Reshaping a minibinder for the Roq1 TIR domain

Our target is the TIR domain of the disease resistance protein Roq1, from Nicotiana benthamiana.

Here is its sequence: RSYDVFLSFRGEDTRKTFVGHLFNALIEKGIHTFMDDKELKRGKSISSELMKAIGESRFAVVVFSKNYASSTWCLEELVKILEIHEKFELIVVPVFYDVDPSTVRKQNGEYAVCFTKFEANLVDDRDKVLRWREALTKVANISGHDLRNTYNGDESKCIQQILKDIFDKF

And here is the starting minibinder: MRLISMKATARKVDGRIIVVVNATLIEDDDEPSEDNYYYRTEGQSFKDDGRTFEEFKEEARQDFKRKFVN

Here is the predicted structure of the unmutated complex.
């Protein structure tokens, strides 16, 4: 395995804050960690090297944030994570940073606006949008970590529990 | 992919050497432009076996290149 943890996240929302702190906490504990911090870029496909990195990871930690679903790159990454999780031994750990699990599961609230746009703008890719919705729903149903409702916004405590969850499953 | 830039940093934590590689990549057919760049980061630890920080950094750089760079 090339990695212990693959981090899936929206860099705009979390790279300099929560995800940066999570990354440092993981590597300081000896966990080999990868993150792909691609800014908003339209029309790009997930590369074979990135798909291989996901497939060679023990865990995928998915950090859902307000703008996660506005990034087609994040959504394509999530579809691949779910596919590998369902077919192989990849363990998925969802983290709800500043959105509720129900918002992700149902694509309502903050996520409703971007899906209205996708459905209007991607008429020829309706199957793709359906796969994005399915991936969000399925991953949001996996037991994970809810920063606002479980940890009252305490990022350090949330990070500590994510690390514990990972170590318990090694 | 082609490598635009790569930087490795090293530090010692609790008897381990932590190395972080930050790389900027581009697809083979794209022109250099911030719109086309991918920013990838990985971090790992090594046992402190007496090698220098530069030796650990070079190992991590070469490992990254093998996985992601043509």
């Amino acid at each position: 395995r090339s990695y212990d943890v693959f981090l899936s996240f929206r860099g705009e929302d979390t790279r300099k804050t929560f995800v940066g702190h999570l990354f440092n906490a993981l590597i300081e504990k000896g966990i080999h960690t990868f993150m792909d911090d691609k800014e908003l870029k339209r029309g790009k496909s997930i590369s074979s090297e990135l798909m291989k990195a996901i497939g060679e990871s023990r865990f995928a930690v998915v950090v859902f944030s307000k703008n996660y679903a506005s990034s087609t790159w994040c959504l394509e990454e999530l579809v691949k994570i779910l596919e590998i999780h369902e077919k192989f031994e990849l363990i998925v750990v969802p983290v709800f940073y500043d959105v509720d699990p129900s918002t992700v599961r149902k694509q309502n609230g903050e996520y409703a606006v971007c899906f209205t746009k996708f459905e209007a703008n991607l008429v020829d890719d309706r199957d793709k949008v359906l796969r994005w919705r399915e991936a969000l729903t399925k991953v949001a149903n996996i037991s994970g970590h809810d920063l606002r409702n479980t940890y009252n916004g305490d990022e350090s405590k949330c990070i500590q529990q994510i690390l514990k969850d990972i170590f318990d499953k090694f | 992919m082609r490598l635009i830039s790569m930087k490795a940093t090293a530090r010692k934590v609790d008897g381990r050497i932590i190395v972080v590689v930050n790389a900027t990549l581009i697809e083979d057919d794209d022109e250099p432009s911030e719109d086309n760049y991918y920013y990838r980061t990985e971090g790992q630890s090594f046992k402190d076996d007496g090698r220098t920080f530069e030796e650990f950094k070079e190992e991590a750089r070469q490992d990254f290149k093998r996985k992601f760079v043509n």

Nothing here is measured in a lab; every structure and every effect is a computed prediction.

We begin with F68Y, which is predicted to make binding looser. Phe68, on the binder's helix, rests against the target's Tyr3, Phe34, Glu49 and Ala53. Tyrosine adds a hydrogen bond to Tyr3 but gives up Glu49 and Ala53, and binder Arg40 loses its salt bridge to target Asp36. The new bond apparently cannot cover those losses, and the starting design remains the current lead.

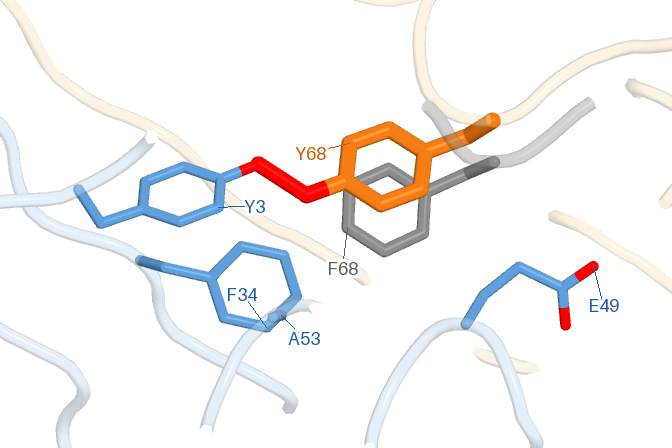
F68Y, with the old side chain in gray, the new one in orange, and target Tyr3, Phe34, Glu49 and Ala53 in blue. Here and below, any dashes link polar atoms that lie close in one sampled model; the text counts only contacts that most of the models share.

Next the binder is altered by R11K and Y39H, and its predicted grip loosens. Lys11, on the first strand, keeps arginine's salt bridge to target Glu28. His39, on the third, keeps the backbone hydrogen bond to target Asp37 but loses tyrosine's packing there. The smaller ring may be the cost, though we cannot separate the swaps.

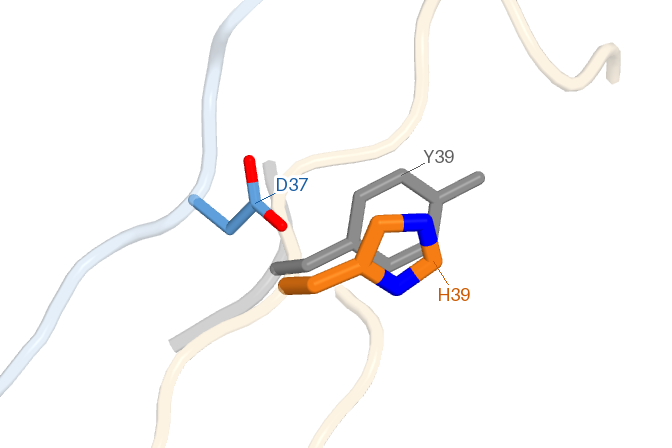
Y39H beside target Asp37.

Carrying V13K and G43N, the binder is expected to attach far less firmly. In the current lead, Val13 touches target Glu28, and Gly43, on the third strand, pairs backbone to backbone with target Thr33. The variant cannot be placed reliably, so we have no new contacts to read. Perhaps a side chain at position 43 crowds that pairing.

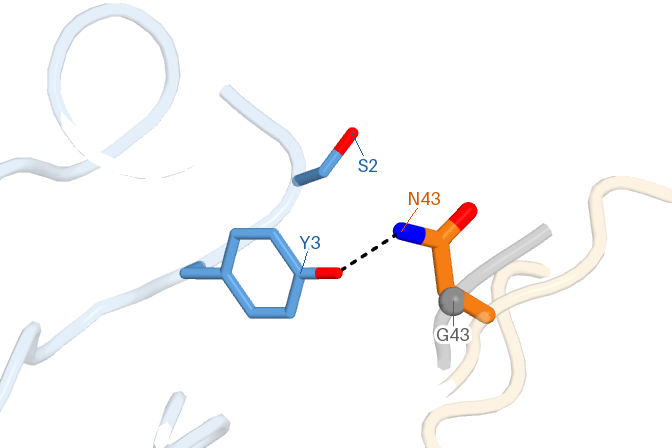
G43N near target Ser2 and Tyr3, with the old binder laid onto the new pose.

The mutant with G43V and Q44L is classed as sharply reducing predicted affinity. Binder Gln44 lies against target His32 in the current lead, next to the pairing with Thr33, and again the new arrangement is uncertain. Valine usually suits a strand, so I suspect a lack of room, although the leucine could contribute.

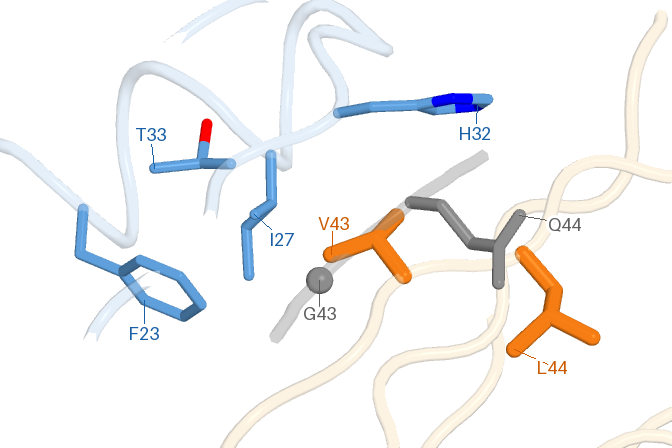
G43V and Q44L with target Phe23, Ile27, His32 and Thr33.

As for E34D with D35Q, predicted binding is about the same. Neither of these binder loop positions starts with a steady contact. Now both graze target Leu40, and Gln35 also brushes the target's Lys41 and Arg42. Such glancing contacts seem to add little, and we keep the current lead.

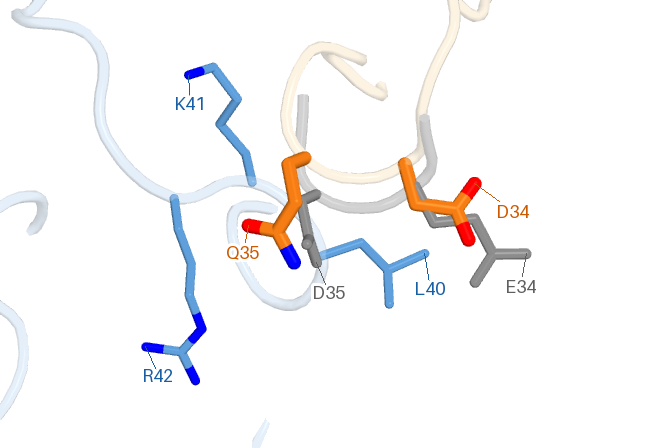
E34D and D35Q near target Leu40, Lys41 and Arg42.

Altering the binder by E27N, D30W and K67Y loosens its modelled grip. On the helix, the original Lys67 hydrogen-bonds to target Tyr3. Tyr67 drops that bond but still touches the ring and reaches further, bonding to the target's Glu56 and the backbone of Lys52 and Ala53. In the binder's loop, Trp30 trades a salt bridge with target Lys44 for packing, and Asn27 loses a faint contact with that lysine. These losses may outweigh the wider reach.

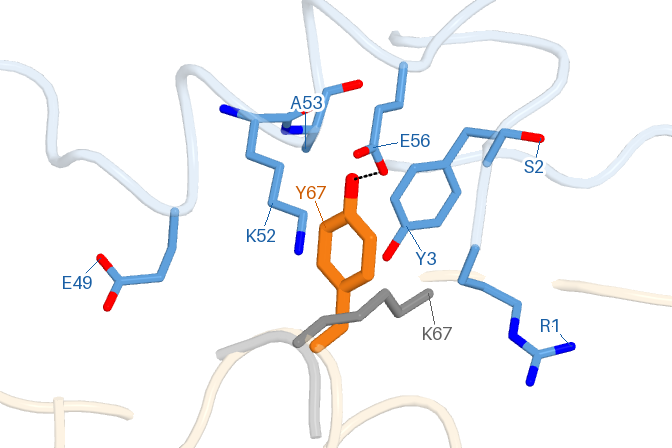
K67Y with target Arg1, Tyr3, Lys52, Ala53 and Glu56.

With T41F, the binder is expected to attach less firmly. Thr41, in its third strand, sits against the target's Phe23 and Met35 and shares a backbone hydrogen bond with Met35. Phenylalanine keeps all this and reaches target Arg15 too, so the local contacts don't explain the decline.

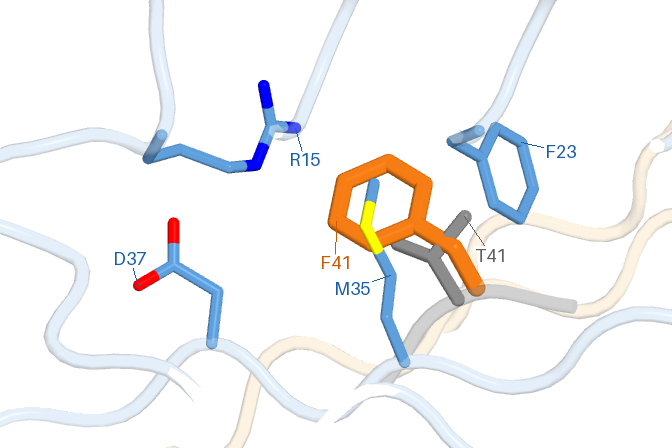
T41F among target Arg15, Phe23, Met35 and Asp37.

The combination of D14N, G43Q and K67L is computed to be strongly affinity-reducing. Binder Asp14 is a loop residue with no lasting contact, while leucine cannot supply Lys67's hydrogen bond to target Tyr3. No trustworthy complex emerges. Asparagine, valine and glutamine at position 43 now share that result, which suggests a need for glycine, though each comes with other swaps.

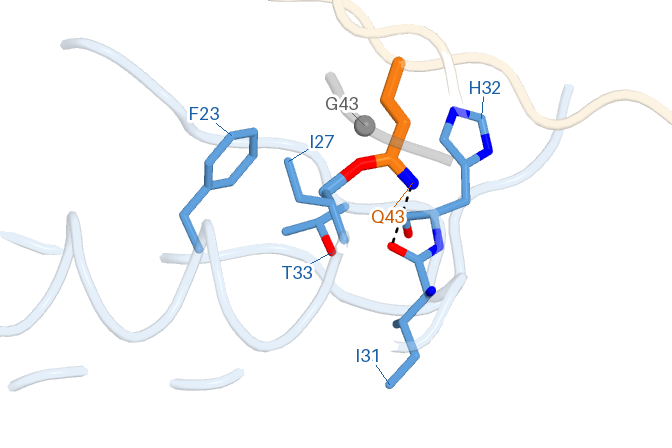
G43Q with target Phe23, Ile27, Ile31, His32 and Thr33.

Turning to R2K, N36D and K67R, we get looser predicted binding. Binder position 2 has no steady contact either way, and Asp36, in a binder loop, gains a salt bridge to target Lys44. Arg67 keeps the hydrogen bond to target Tyr3 but loses lysine's packing against it, which is one possible cause.

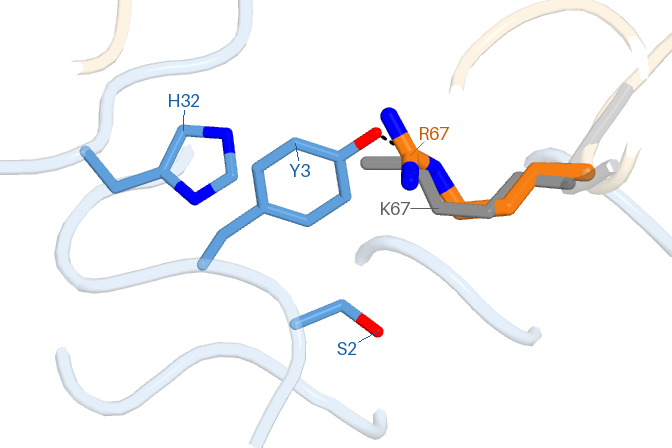
K67R with target Ser2, Tyr3 and His32.

Now the binder is altered by R40Y and E42M, and its predicted grip tightens. Both sit on the third strand. Tyr40 gives up arginine's salt bridge to target Asp36, yet still lies against the target's Phe34 and Asp36, and adds contact with Leu50 and a hydrogen bond to Ser47. A ring tipped with a hydroxyl plausibly suits this partly oily, partly polar patch. Met42 loses glutamate's hydrogen bond to target Tyr3 and picks up His32. This step alone cannot divide the credit, and both swaps enter the current lead.

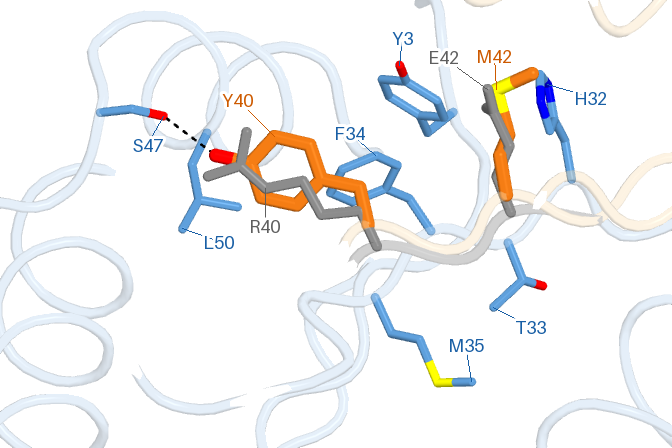
R40Y and E42M with target Tyr3, His32, Phe34, Ser47 and Leu50.

Carrying F68Q, the binder is expected to attach about as firmly. Glutamine stays against target Phe34, leaves Glu49, and exchanges packing on Tyr3 for a hydrogen bond. The trade looks roughly even, and the swap is not kept.

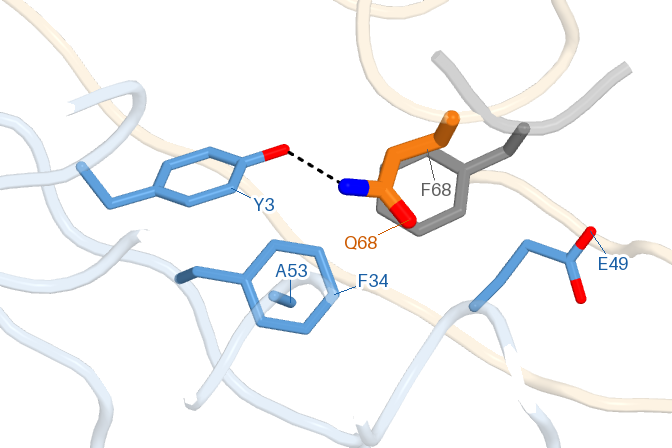
F68Q with target Tyr3, Phe34, Glu49 and Ala53.

The F68N mutant is modelled as slightly affinity-enhancing. Asparagine sheds the ring's contacts with the target's Phe34 and Glu49 and simply hydrogen-bonds to Tyr3, while binder Lys67 gains a bond to the backbone of target Ser2. Tyrosine and glutamine also bond to Tyr3 without a gain, so that bond alone is no explanation; the neighboring lysine's adjustment may help. Asn68 joins the current lead.

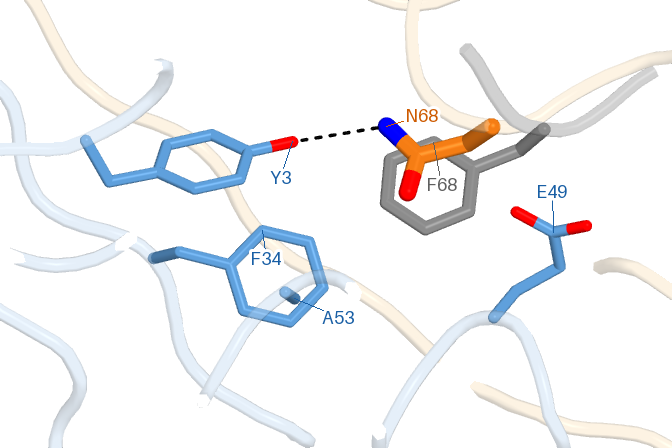
F68N with target Tyr3, Phe34, Glu49 and Ala53.

With R16W, Y40N and M42N, predicted binding is far looser. Trp16, on the binder's second strand, loses arginine's faint contacts around target Glu28. Asn40 keeps target Phe34 and bonds to Glu49, but lets go of Asp36, Ser47 and Leu50. Asn42 bonds to target Tyr3 and leaves His32. The short side chains probably cover too little of this surface.

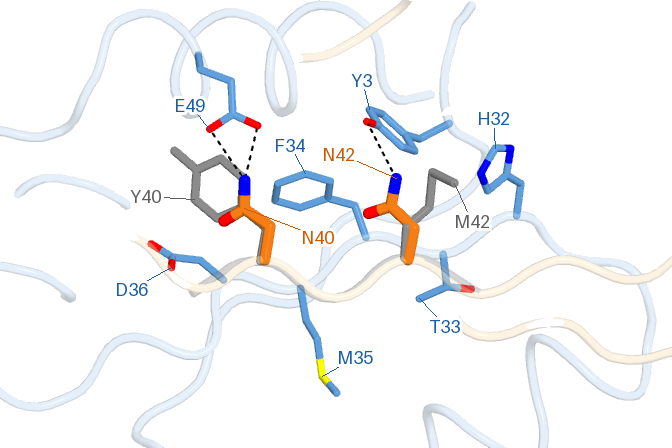
Y40N and M42N with target Tyr3, His32, Phe34, Asp36 and Glu49.

Altering the binder by V13N leaves its computed grip about as it was. On the first strand, asparagine leans on target Glu28 just as valine does, so this contact doesn't seem to require a hydrophobic residue. Valine stays.

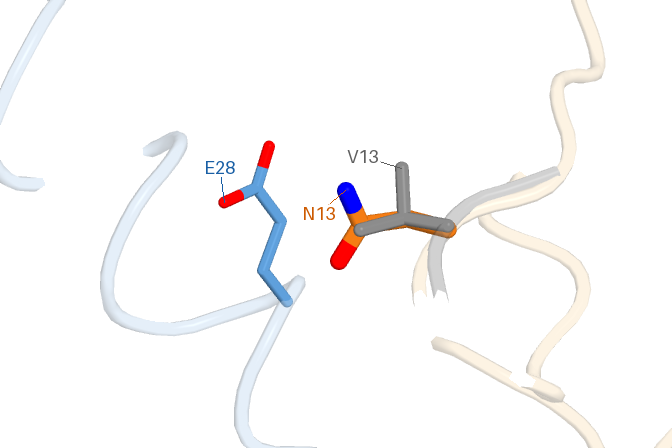
V13N beside target Glu28.

Carrying M42F and K67R, the binder is predicted to attach less firmly. Phe42 extends methionine's contacts with the target's Tyr3 and His32 to Thr33 and Phe34. However, Arg67 holds target Ser2 while leaving Tyr3, and binder Asn68 loses its bond to that tyrosine too. A poorer hold on Tyr3 could outweigh the extra packing.

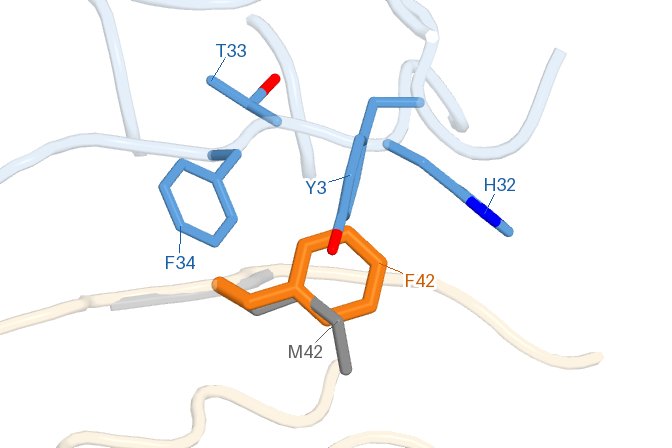
M42F with target Tyr3, His32, Thr33 and Phe34.

The mutant with E34D, M42W and D63E is computed to reduce affinity. Binder position 34 stays clear of the target, and position 63, on the helix, loses a glancing touch on target His32. Trp42 keeps methionine's partners and adds a hydrogen bond to His32, but binder Lys67 and Asn68 both lose target Tyr3. A bulky ring at 42 may be disturbing these neighbors.

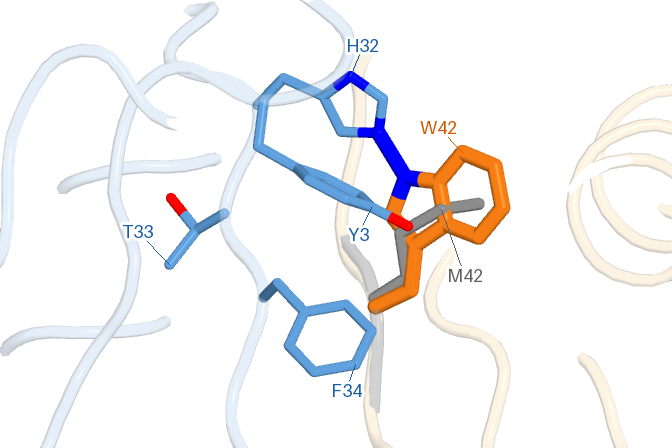
M42W with target Tyr3, His32, Thr33 and Phe34.

As for R11S with Y40R, the binder is expected to bind far more loosely. Ser11 loses the salt bridge and packing with target Glu28. Arg40 restores the salt bridge to target Asp36 and keeps a bond to Ser47, but no longer touches Leu50. Either loss could matter, and perhaps both do.

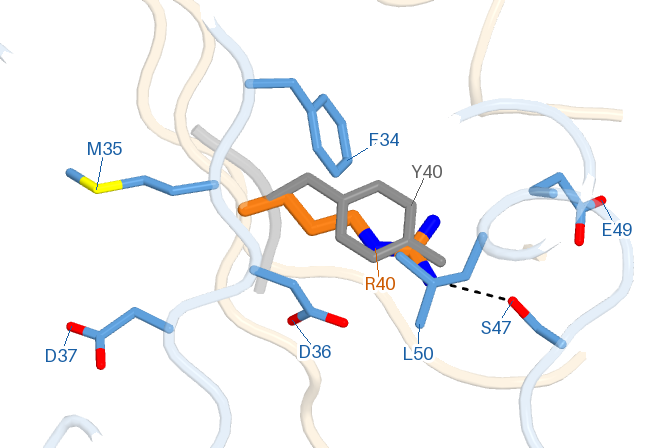
Y40R with target Phe34, Asp36, Ser47 and Leu50.

In the next step, S33D, M42E and N68F tighten the predicted grip. Binder position 33, in a loop, makes no steady contact before or after. The other swaps restore starting residues: Glu42 leaves target His32, bonds to Tyr3 and touches Phe34, while Phe68 trades its predecessor's bond to Tyr3 for packing against the target's Phe34 and Glu49. Binder Lys67 also regains its bond to Tyr3. Polar partners for that tyrosine and better cover for Phe34 may work well together, and all three swaps pass into the current lead.

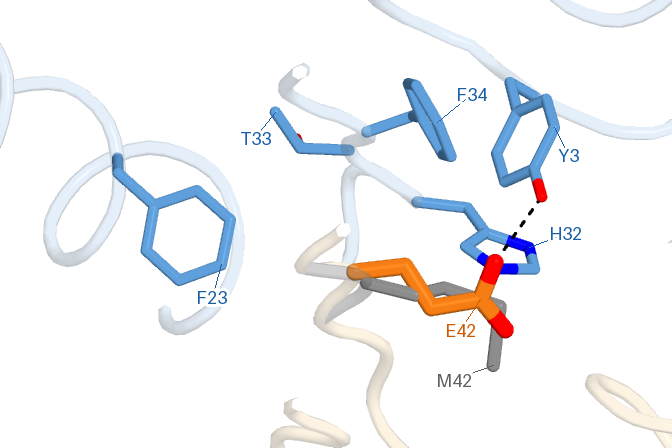
M42E with target Tyr3, Phe23, His32, Thr33 and Phe34.

Carrying Y38E, Y40K and K67Y, the binder is expected to attach far less firmly. Tyr38, on the third strand, nestles against the target's Leu40, Ser47 and Trp73 and bonds to the backbone of Ser45. Glu38 exchanges all that for a salt bridge and packing with target Lys41. Lys40 pairs with target Asp36 but loses Leu50 and Ser47, and Tyr67 again reaches target Glu56 while giving up the bond to Tyr3. The new charge pairs appear to be poor substitutes for the strand's tyrosines.

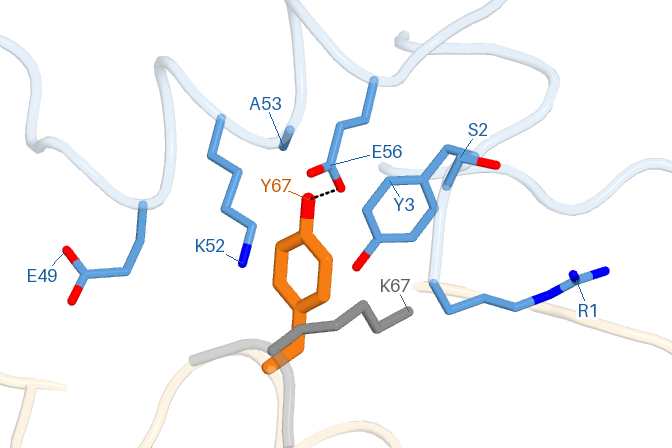
K67Y with target Arg1, Tyr3, Lys52, Ala53 and Glu56.

The best design overall is therefore the one from the S33D, M42E and N68F step: MRLISMKATARKVDGRIIVVVNATLIEDDDEPDEDNYYYYTEGQSFKDDGRTFEEFKEEARQDFKRKFVN

Its interface is modelled with confidence, and it is predicted to bind far better than the start. Because positions 42 and 68 revert, it differs only by S33D and R40Y. The contacts point to Tyr40 as the likelier source of the gain, though neither swap is tested alone.

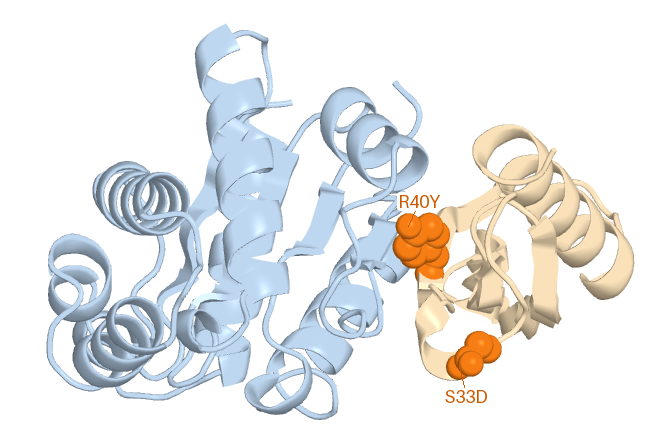
The whole final complex, with the target pale blue, the binder pale orange, and the side chains that differ from the start as orange spheres.

So what does this target want? The predictions favor a binder strand whose positions 39, 41 and 43 pair with the backbone of the target's Asp37, Met35 and Thr33, using tyrosine, threonine and glycine respectively. They favor tyrosines at binder positions 38 and 40, combining hydrogen bonds with ring packing toward the target's Trp73, Phe34 and Leu50. Around target Tyr3 and Phe34, they prefer the binder's Glu42, Lys67 and Phe68 together, although 68 accepts an amide when 42 is methionine. The best design also keeps a positive residue at 11 for target Glu28, a negative one at 30 for target Lys44, and hydrophobic Ile18 and Val20 against the target's Ile27 and Phe23.

The predictions argue against phenylalanine at binder position 41 and tyrosine at 68. With the caution due to combined swaps, they also disfavor replacing Gly43, putting large rings at 42, exchanging Lys67, or trading the tyrosines at 38 and 40 for charged or short side chains.